# Reshaping a Nanobody Interface on a DUF2249 Domain

## The surface and the starting binder

The target is a bacterial DUF2249 domain-containing protein. The binder, a nanobody, covers a surface with two characters. Its middle is greasy: Met39, Val40, Met43, Val44 and Leu46 line helical segments, with Pro72 in a loop nearby. Around this lie polar and charged features: Ser47, and the positively charged Arg10, Lys50 and Arg70.

Target sequence: MQKELITVARATLDFYKYEEDGLTIYEYDATKCQPPEPMVNTMVGLSLLKSKNDRLVGIFFHEPFPLYDRIPLTISHEAKQLDSGDFRITFKLEE

Starting binder sequence: QVQLVESGGGLVQPGRSLRLSCAASGYTRIIIFMAWYRQAPGKQRELVASIILGFPPYYADSVKGRFTISRDNGKNTVYLQMNSLKPEDTAVYYCNVQNDDYWGQGTQVTVSS

Predicted starting complex, target first:
């Protein structure tokens, strides 16, 4: 399945959309950007989540602990460290 | 069943003001992103102003200092106060919420002598 580049207002990073296992995934790579760029891109990315089957996936150089305090409480996150040492953070809507 | 209803447009003379409103309904989750766009005949729709939850408002350079975006969190309503209007501001104005690919009818703003 090919990842589709999409336009996200106010984003400064490229966002890609694809389907996987019944989920709609929105993905961006924040490993090479500087503050506040990761925060802005994450917030506009979160606006894309419309259903429980949507996921926002960001790739970060460090686990973005300060970001977790800024997102709405109705959004949960799961972090996984990749073999590269980067962090893959998955955001989703809670009930 | 998401709905966006823009209002407040009209025909005004240069230098006057208008206040646009957009009522968003059908959203049951917190709204993170609200924006105003405009589209003049034969041109692409362009971002005019936006609010990201927790961040200062954004304005396109062409309207900075003249337009003010605000929101009423209690009713999911976004406003655009447009001061010192110029003929170049003539367009159909659209609101957008959550970067949805859904657009209302818009509201026409015409600035003309």

Residues are numbered sequentially along each chain, not by an antibody scheme. Structures and binding effects alike come from computation; nothing here was measured in a laboratory.

In the starting model, the binder's CDR1 placed Ile32 against target Met43, Leu46, Ser47 and Pro72, Phe33 against Ala9 and Arg10, Ile30 against Pro72, and Arg29 against Leu93. In CDR2, Ile52 met Arg10, Met43 and Val44, Phe55 met Met39, Val40 and Met43, Tyr58 lay on Arg10, and the backbone of Gly54 hydrogen-bonded to Arg70. Framework Leu47 also touched Arg10. In CDR3, Gln98 packed on Ser47 and used its backbone to hydrogen-bond to Lys50, the Asn99 side chain hydrogen-bonded to Ser47 and to the backbone of Ala9, and Asp100 formed a salt bridge with Lys50.

Each trial below altered the parent, meaning the best design up to that point.

## Trial 1: F33L/F55R

This trial joined a CDR1 change, F33L, to a CDR2 change, F55R. With F33L/F55R, the binder was predicted to grip the target far worse, and the parent was kept. Phe33 had packed on target Ala9 and Arg10, and Phe55 on Met39, Val40 and Met43. The model could not place the altered binder reliably, so its new contacts are unknown. A likely factor is the charge that Arg55 would bring to a greasy patch, though the pair does not separate the two effects.

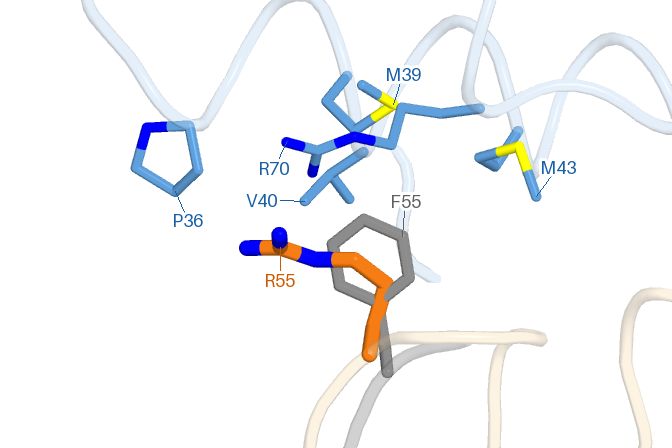
The F55R change near target Met39, Val40, Met43 and Arg70, with the old side chain gray, the new one orange and the target's residues blue. The close-ups each come from a single predicted structure, whose polar contacts are dashed; only those that persist from model to model count as bonds in the text.

## Trial 2: R29E/N99W/D100L

Consider R29E/N99W/D100L, one change in CDR1 and two in CDR3, which was predicted to worsen binding greatly. The parent stayed. Arg29 had packed on target Leu93, Asn99 had hydrogen-bonded to Ser47 and the backbone of Ala9, and Asp100 had paired with Lys50. No trustworthy placement emerged for the triple variant. One probable cost is that Leu100, being uncharged, cannot form a salt bridge with Lys50; the shares of the other two changes remain unknown.

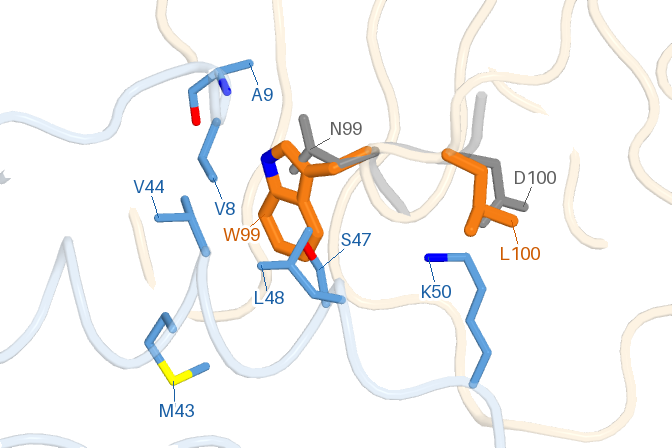
N99W and D100L laid onto the earlier design's pose, near target Ala9, Ser47, Leu48 and Lys50.

## Trial 3: L53V/D100G

Here L53V in CDR2 accompanied D100G in CDR3. With L53V/D100G in place, the binder was predicted to underperform the parent plainly, so neither change was carried forward. Leu53 had only light contact with target Met43 and Pro72, and Val53 kept just a slight touch on Met43. Asp100 lost its salt bridge with Lys50, and Gly100 made no lasting contact with the target. The missing charge pair is the more obvious loss, since glycine has no side chain to replace it, but the trial did not test it alone.

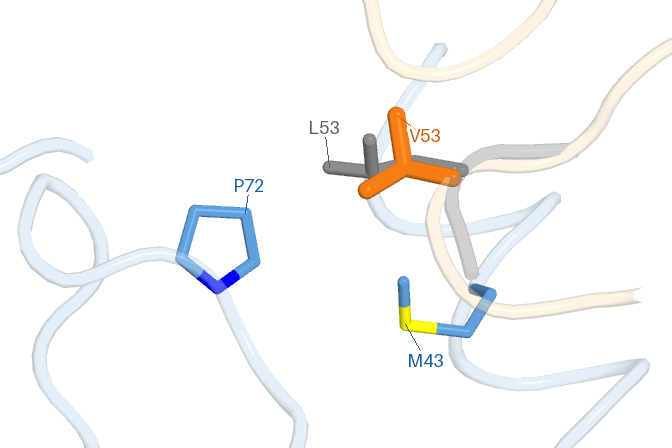
The L53V change beside target Met43 and Pro72.

## Trial 4: N99Y/D100Y

Two neighboring CDR3 residues became aromatic in N99Y/D100Y. Should the binder carry both, its affinity for the target would be expected to fall sharply; the parent was retained. Asn99 had supplied hydrogen bonds to target Ser47 and the backbone of Ala9, and Asp100 a salt bridge with Lys50. The model gave no dependable position for the two tyrosines. Tyrosine is much bulkier than either original residue and lacks aspartate's negative charge, which may explain the drop.

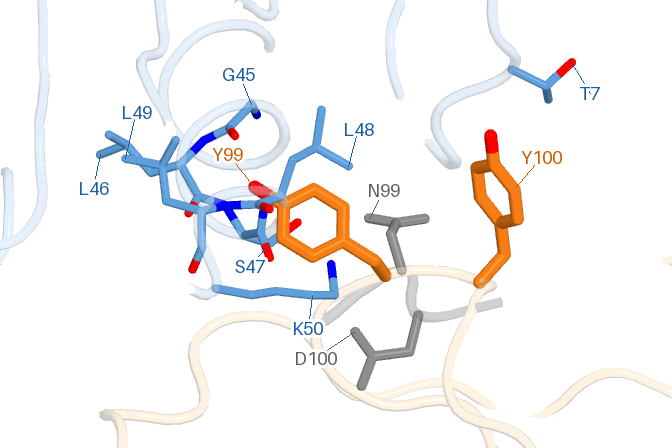
N99Y and D100Y laid onto the earlier design's pose, near target Ser47, Leu48 and Lys50.

## Trial 5: F33L

This trial made F33L alone, in CDR1. With F33L, the binder was predicted to grip the target worse, by a plain margin, and the parent kept Phe33. That phenylalanine had packed on target Ala9 and Arg10. Leu33 made only glancing contact with those two and with Ser47. Elsewhere, binder Ser50 gained a hydrogen bond and packing on Arg10, and Asn99 packed on Ala9, yet these did not make up the difference. The smaller, non-aromatic side chain probably filled this spot less well.

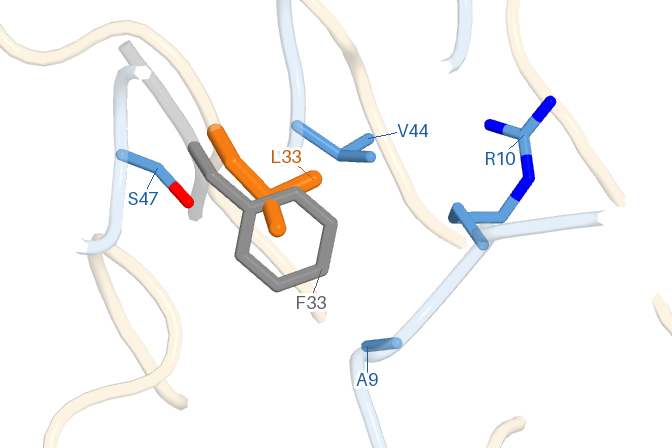
The F33L change near target Ala9, Arg10, Val44 and Ser47.

## Trial 6: Y58D

Consider Y58D, a single change near the end of CDR2, which was predicted to improve binding plainly. It was carried forward, making Asp58 part of the new parent. Tyr58 had packed on target Arg10. Asp58 still packed there and added a salt bridge, while binder Ser50 gained a hydrogen bond to Arg10 and packed on it. Placing a negative charge beside a positive one is the likely source of the gain.

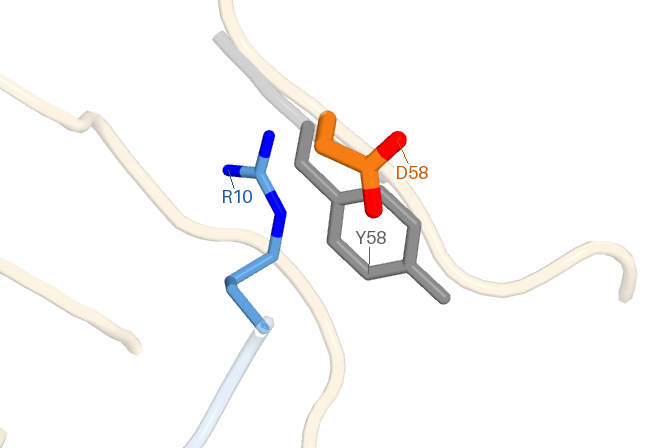
The Y58D change beside target Arg10.

## Trial 7: S50G/D100E

The next trial paired S50G in CDR2 with D100E in CDR3. With S50G/D100E in place, the binder was predicted to underperform the parent by a large margin, and both changes were dropped. Ser50 had hydrogen-bonded to target Arg10 and packed on it; Asp100 had paired with Lys50. The variant's placement was too uncertain to read contacts from. Glycine removes the serine side chain altogether, a plausible loss. Glutamate keeps the negative charge but is longer, and its separate effect cannot be judged.

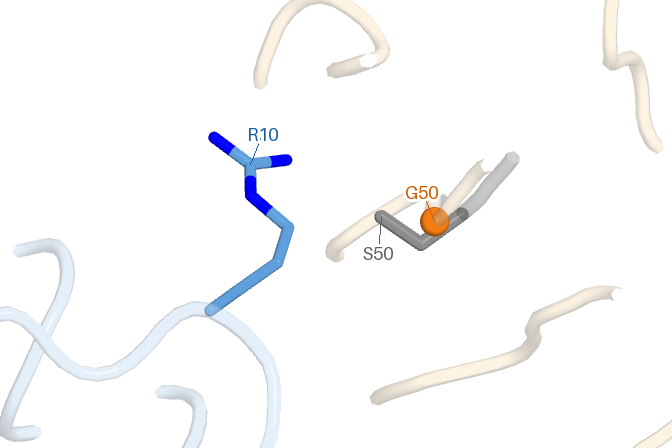
The S50G change beside target Arg10.

## Trial 8: F33Y/L53I/D100K

This set spanned all three loops: F33Y in CDR1, L53I in CDR2 and D100K in CDR3. Should the binder carry F33Y/L53I/D100K, its affinity for the target would be predicted to fall heavily. The parent was unchanged. Phe33 had packed on target Ala9 and Arg10, Leu53 had lightly touched Met43 and Pro72, and Asp100 had paired with Lys50. No credible pose showed what replaced these contacts. D100K is the clearest suspect, because it sets one positive charge against another.

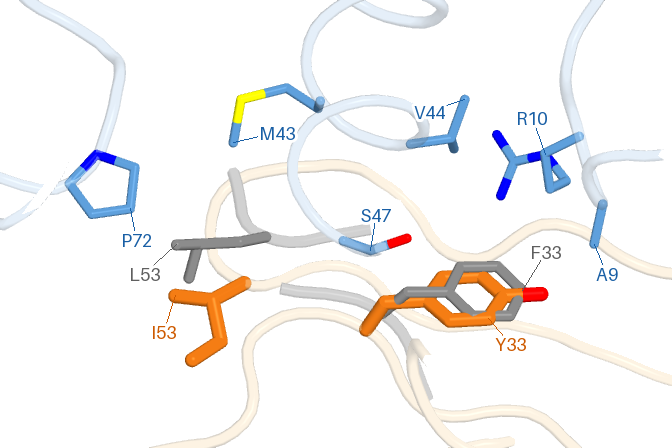
F33Y and L53I laid onto the earlier design's pose, near target Ala9, Arg10, Met43 and Pro72.

## Trial 9: R29F/Q98N

R29F in CDR1 was tried with Q98N in CDR3. With R29F/Q98N, the binder was predicted to grip the target about as well as before, so the parent stood. In this parent, Arg29 packed on target Leu93 and formed a salt bridge with Glu95. Phe29 gave up that charge pair but packed on Lys50 and Leu93. Asn98 kept its predecessor's packing on Ser47 and its backbone hydrogen bond to Lys50. Asp100 now packed on Lys50 without a salt bridge. New nonpolar contact may have offset the lost charge pairs.

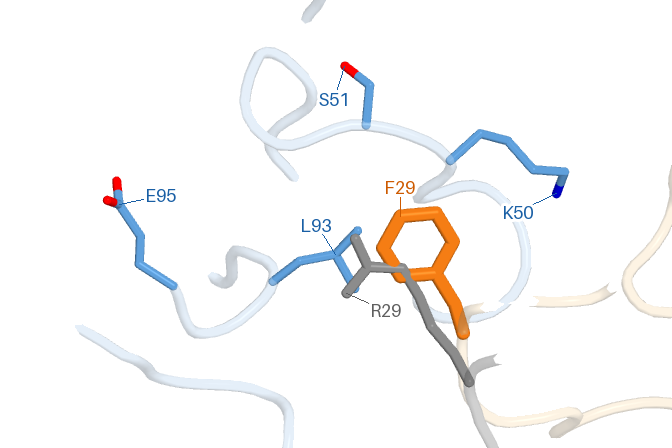
The R29F change near target Lys50, Leu93 and Glu95.

## Trial 10: R29F/F55L

Consider R29F/F55L, joining CDR1 and CDR2 changes, which was predicted to leave binding about level. The parent was not replaced. Phe29 packed on target Lys50, losing Arg29's contacts with Leu93 and Glu95. Leu55 packed on Val40, whereas Phe55 had also reached Met39. Binder Leu47 lost its packing on Arg10, and Asp100 its salt bridge with Lys50. The contacts do not explain why these losses cost so little.

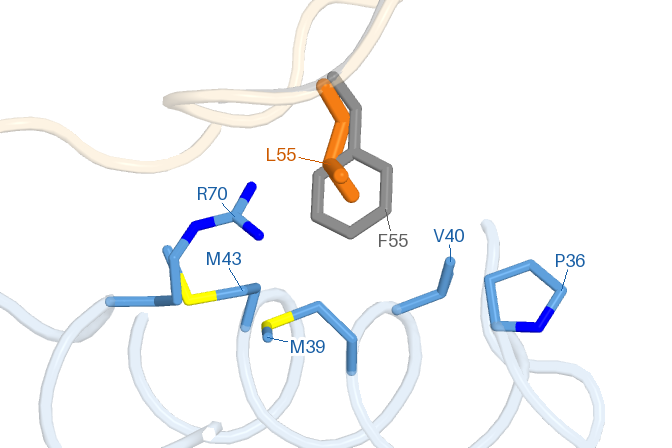
The F55L change near target Met39, Val40, Met43 and Arg70.

## Trial 11: S50K/I52F/D58M

Three CDR2 residues changed at once in S50K/I52F/D58M. With this set in place, the binder was predicted to underperform the parent by a wide margin, and nothing was carried forward. Ser50 and Asp58 had both engaged target Arg10, the first through a hydrogen bond and the second through a salt bridge, while Ile52 had packed on Arg10, Met43 and Val44. The variant had no reliable pose. Lys50 would add positive charge near Arg10 just as Met58 removed the negative charge, a probable clash of chemistry. The effect of I52F is hidden within the set.

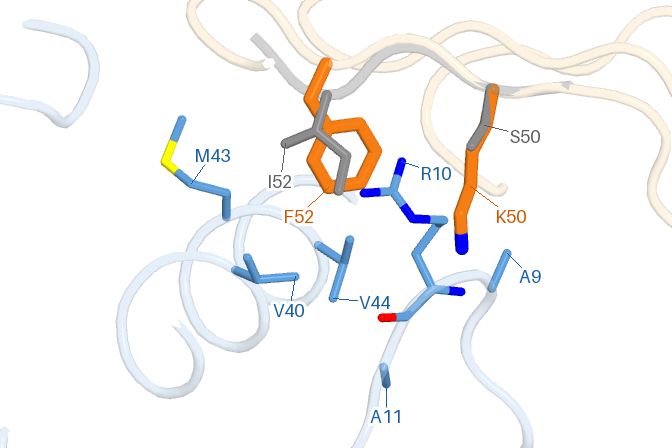
S50K and I52F laid onto the earlier design's pose, near target Arg10, Met43 and Val44.

## Trial 12: I30P/F55L

This trial combined I30P in CDR1 with F55L in CDR2. Should the binder carry I30P/F55L, its affinity for the target would be predicted to rise plainly. Both changes entered the new parent. Ile30 had packed on target Pro72; Pro30 packed on Pro72 and Thr74. Leu55 kept Phe55's contacts with Met39 and Val40, and binder Leu53 now packed on Pro72. The broader nonpolar contact around Pro72 may account for the gain, but neither change was isolated.

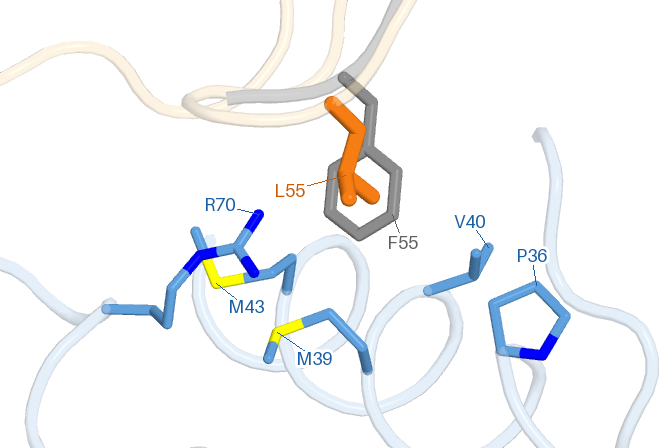
The F55L change near target Met39, Val40, Met43 and Arg70.

## Trial 13: F33Y/D100N

F33Y in CDR1 came with D100N in CDR3. With F33Y/D100N, the binder was predicted to grip the target far worse, leaving the parent in place. Tyr33 kept Phe33's packing on target Ala9 and Arg10. Asn100, however, only grazed Lys50, where Asp100 had formed a salt bridge. Binder Asp58 also lost its salt bridge with Arg10, and Leu53 its packing on Pro72, while the backbone of Ser50 gained a hydrogen bond to Arg10. Loss of charge pairing is a reasonable explanation, as asparagine is neutral.

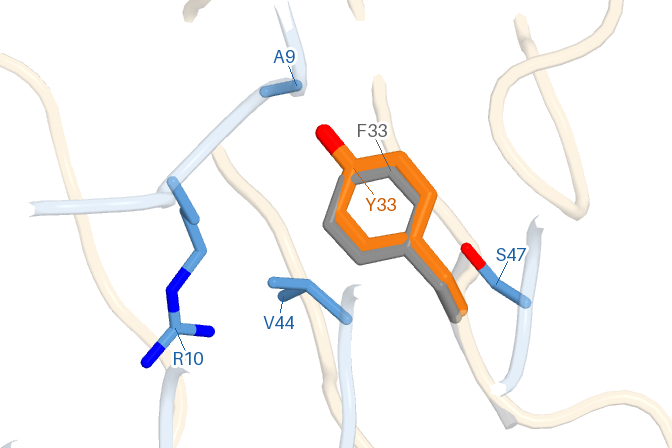
The F33Y change near target Ala9, Arg10, Val44 and Ser47.

## Trial 14: P30V/S50D

Consider P30V/S50D, in CDR1 and CDR2, which was predicted to worsen binding plainly. The parent kept Pro30 and Ser50. Pro30 had packed on target Pro72 and Thr74, but Val30 merely brushed Pro72. Asp50 exchanged serine's hydrogen bond with Arg10 for a salt bridge and still packed there. Meanwhile, binder Phe33 stopped packing on Arg10, and Leu53 on Pro72. The added charge pair apparently did not repay the lost packing.

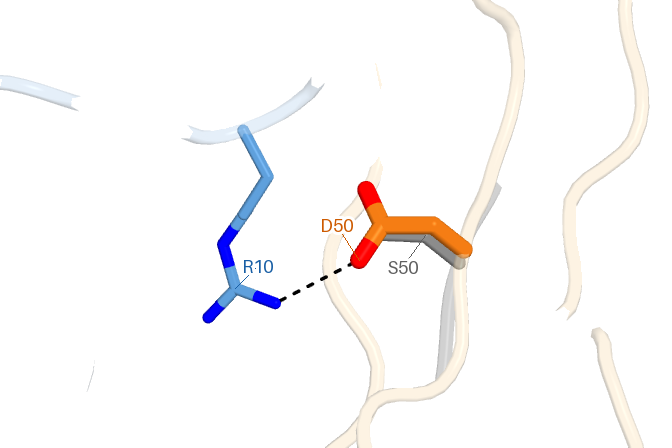
The S50D change beside target Arg10.

## Trial 15: F33L

F33L was made again, alone, now on the parent carrying Pro30, Leu55 and Asp58. With F33L in place, the binder was predicted to underperform the parent plainly, so Phe33 remained. Its packing on target Ala9 and Arg10 gave way to faint contacts with those residues and Ser47. Binder Leu53 also lost its packing on Pro72. As before, leucine's smaller, non-aromatic side chain was probably a poorer fit for this spot.

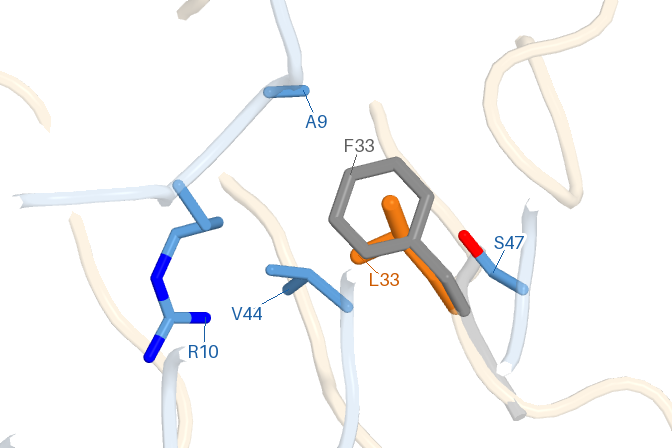
The F33L change near target Ala9, Arg10, Val44 and Ser47.

## Trial 16: I32V/L53K/D100G

This set altered one residue in each loop: I32V in CDR1, L53K in CDR2 and D100G in CDR3. Should the binder carry I32V/L53K/D100G, its affinity for the target would be expected to fall severely. The parent was kept. Ile32 had packed on target Met43, Leu46, Ser47 and Pro72, Leu53 on Met43 and Pro72, and Asp100 had paired with Lys50. The variant could not be positioned with confidence. Putting a charged lysine at a nonpolar contact and deleting the Asp100 side chain were both likely handicaps.

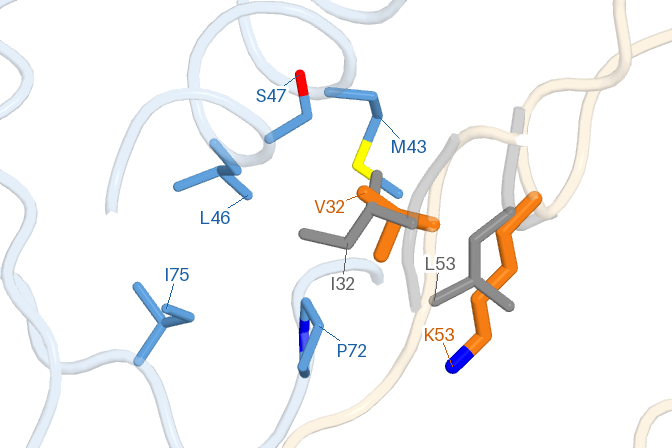
I32V and L53K near target Met43, Leu46, Ser47 and Pro72.

## Trial 17: R29L/Q98N/N99Q

R29L in CDR1 joined two CDR3 changes, Q98N and N99Q. With R29L/Q98N/N99Q, the binder was predicted to grip the target plainly better, and all three changes were carried forward. Leu29 packed on target Lys50, giving up Arg29's contacts with Leu93 and Glu95. Asn98 kept its packing on Ser47 but lost the backbone hydrogen bond to Lys50. Gln99 kept the side-chain hydrogen bond to the backbone of Ala9, lost the one to Ser47, and packed on Ala9 and Leu48. Binder Pro30 no longer packed on Thr74, nor Phe33 on Arg10. The longer Gln99 side chain may have helped by adding packing, but the trial did not isolate it.

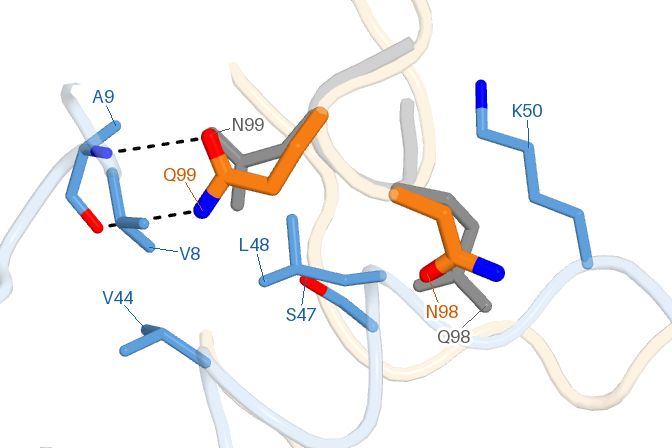
N99Q and Q98N near target Ala9, Ser47, Leu48 and Lys50.

## The final design

The last parent was the best design overall, predicted to bind far better than the starting binder. It carried R29L, I30P, F55L, Y58D, Q98N and N99Q.

Final binder sequence: QVQLVESGGGLVQPGRSLRLSCAASGYTLPIIFMAWYRQAPGKQRELVASIILGLPPDYADSVKGRFTISRDNGKNTVYLQMNSLKPEDTAVYYCNVNQDDYWGQGTQVTVSS

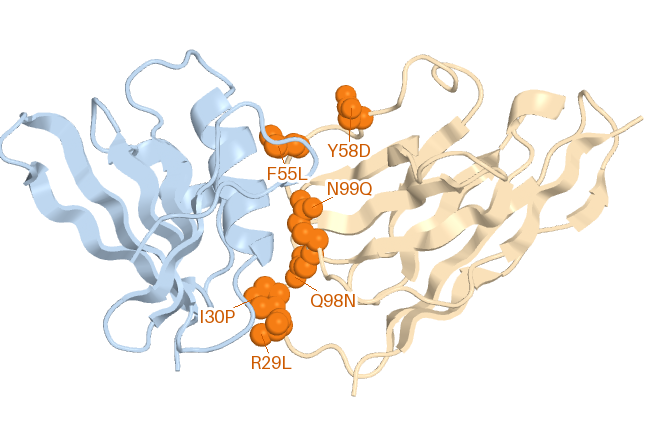
The whole final complex, with the target pale blue, the binder pale orange, and the side chains that differ from the start shown as orange spheres.

## What this target wants from a binder

The predictions favor a nonpolar core edged by well-placed charge. At binder position 33, phenylalanine is the best-supported choice: leucine alone was predicted to be worse on two parents. Tyrosine appeared only in losing combinations, so its own effect is unclear.

Position 58 favors aspartate, which pairs with target Arg10 and gave a predicted gain by itself. Position 100 also appears to favor aspartate, facing Lys50. Every set that replaced it lost, whether with a neutral, positive or longer acidic residue, though never in isolation. Position 50 is best left as serine on present evidence; glycine, lysine and aspartate all came in losing sets.

Across the greasy middle, isoleucine at 32 and 52 and leucine at 53 are sensible to keep, although their replacements were never tested alone. Position 55 accepts phenylalanine or leucine, while arginine looks risky there. Proline at 30 belonged to a winning pair, and valine in its place to a losing one.

Position 29 seems tolerant of nonpolar residues, and position 98 of asparagine. Glutamine at 99 suits the final combination, whereas tryptophan and tyrosine there came only in sets predicted to fail badly. Above all, the predictions advise against placing positive charge opposite Arg10 or Lys50, and against trading away nonpolar packing for charge alone.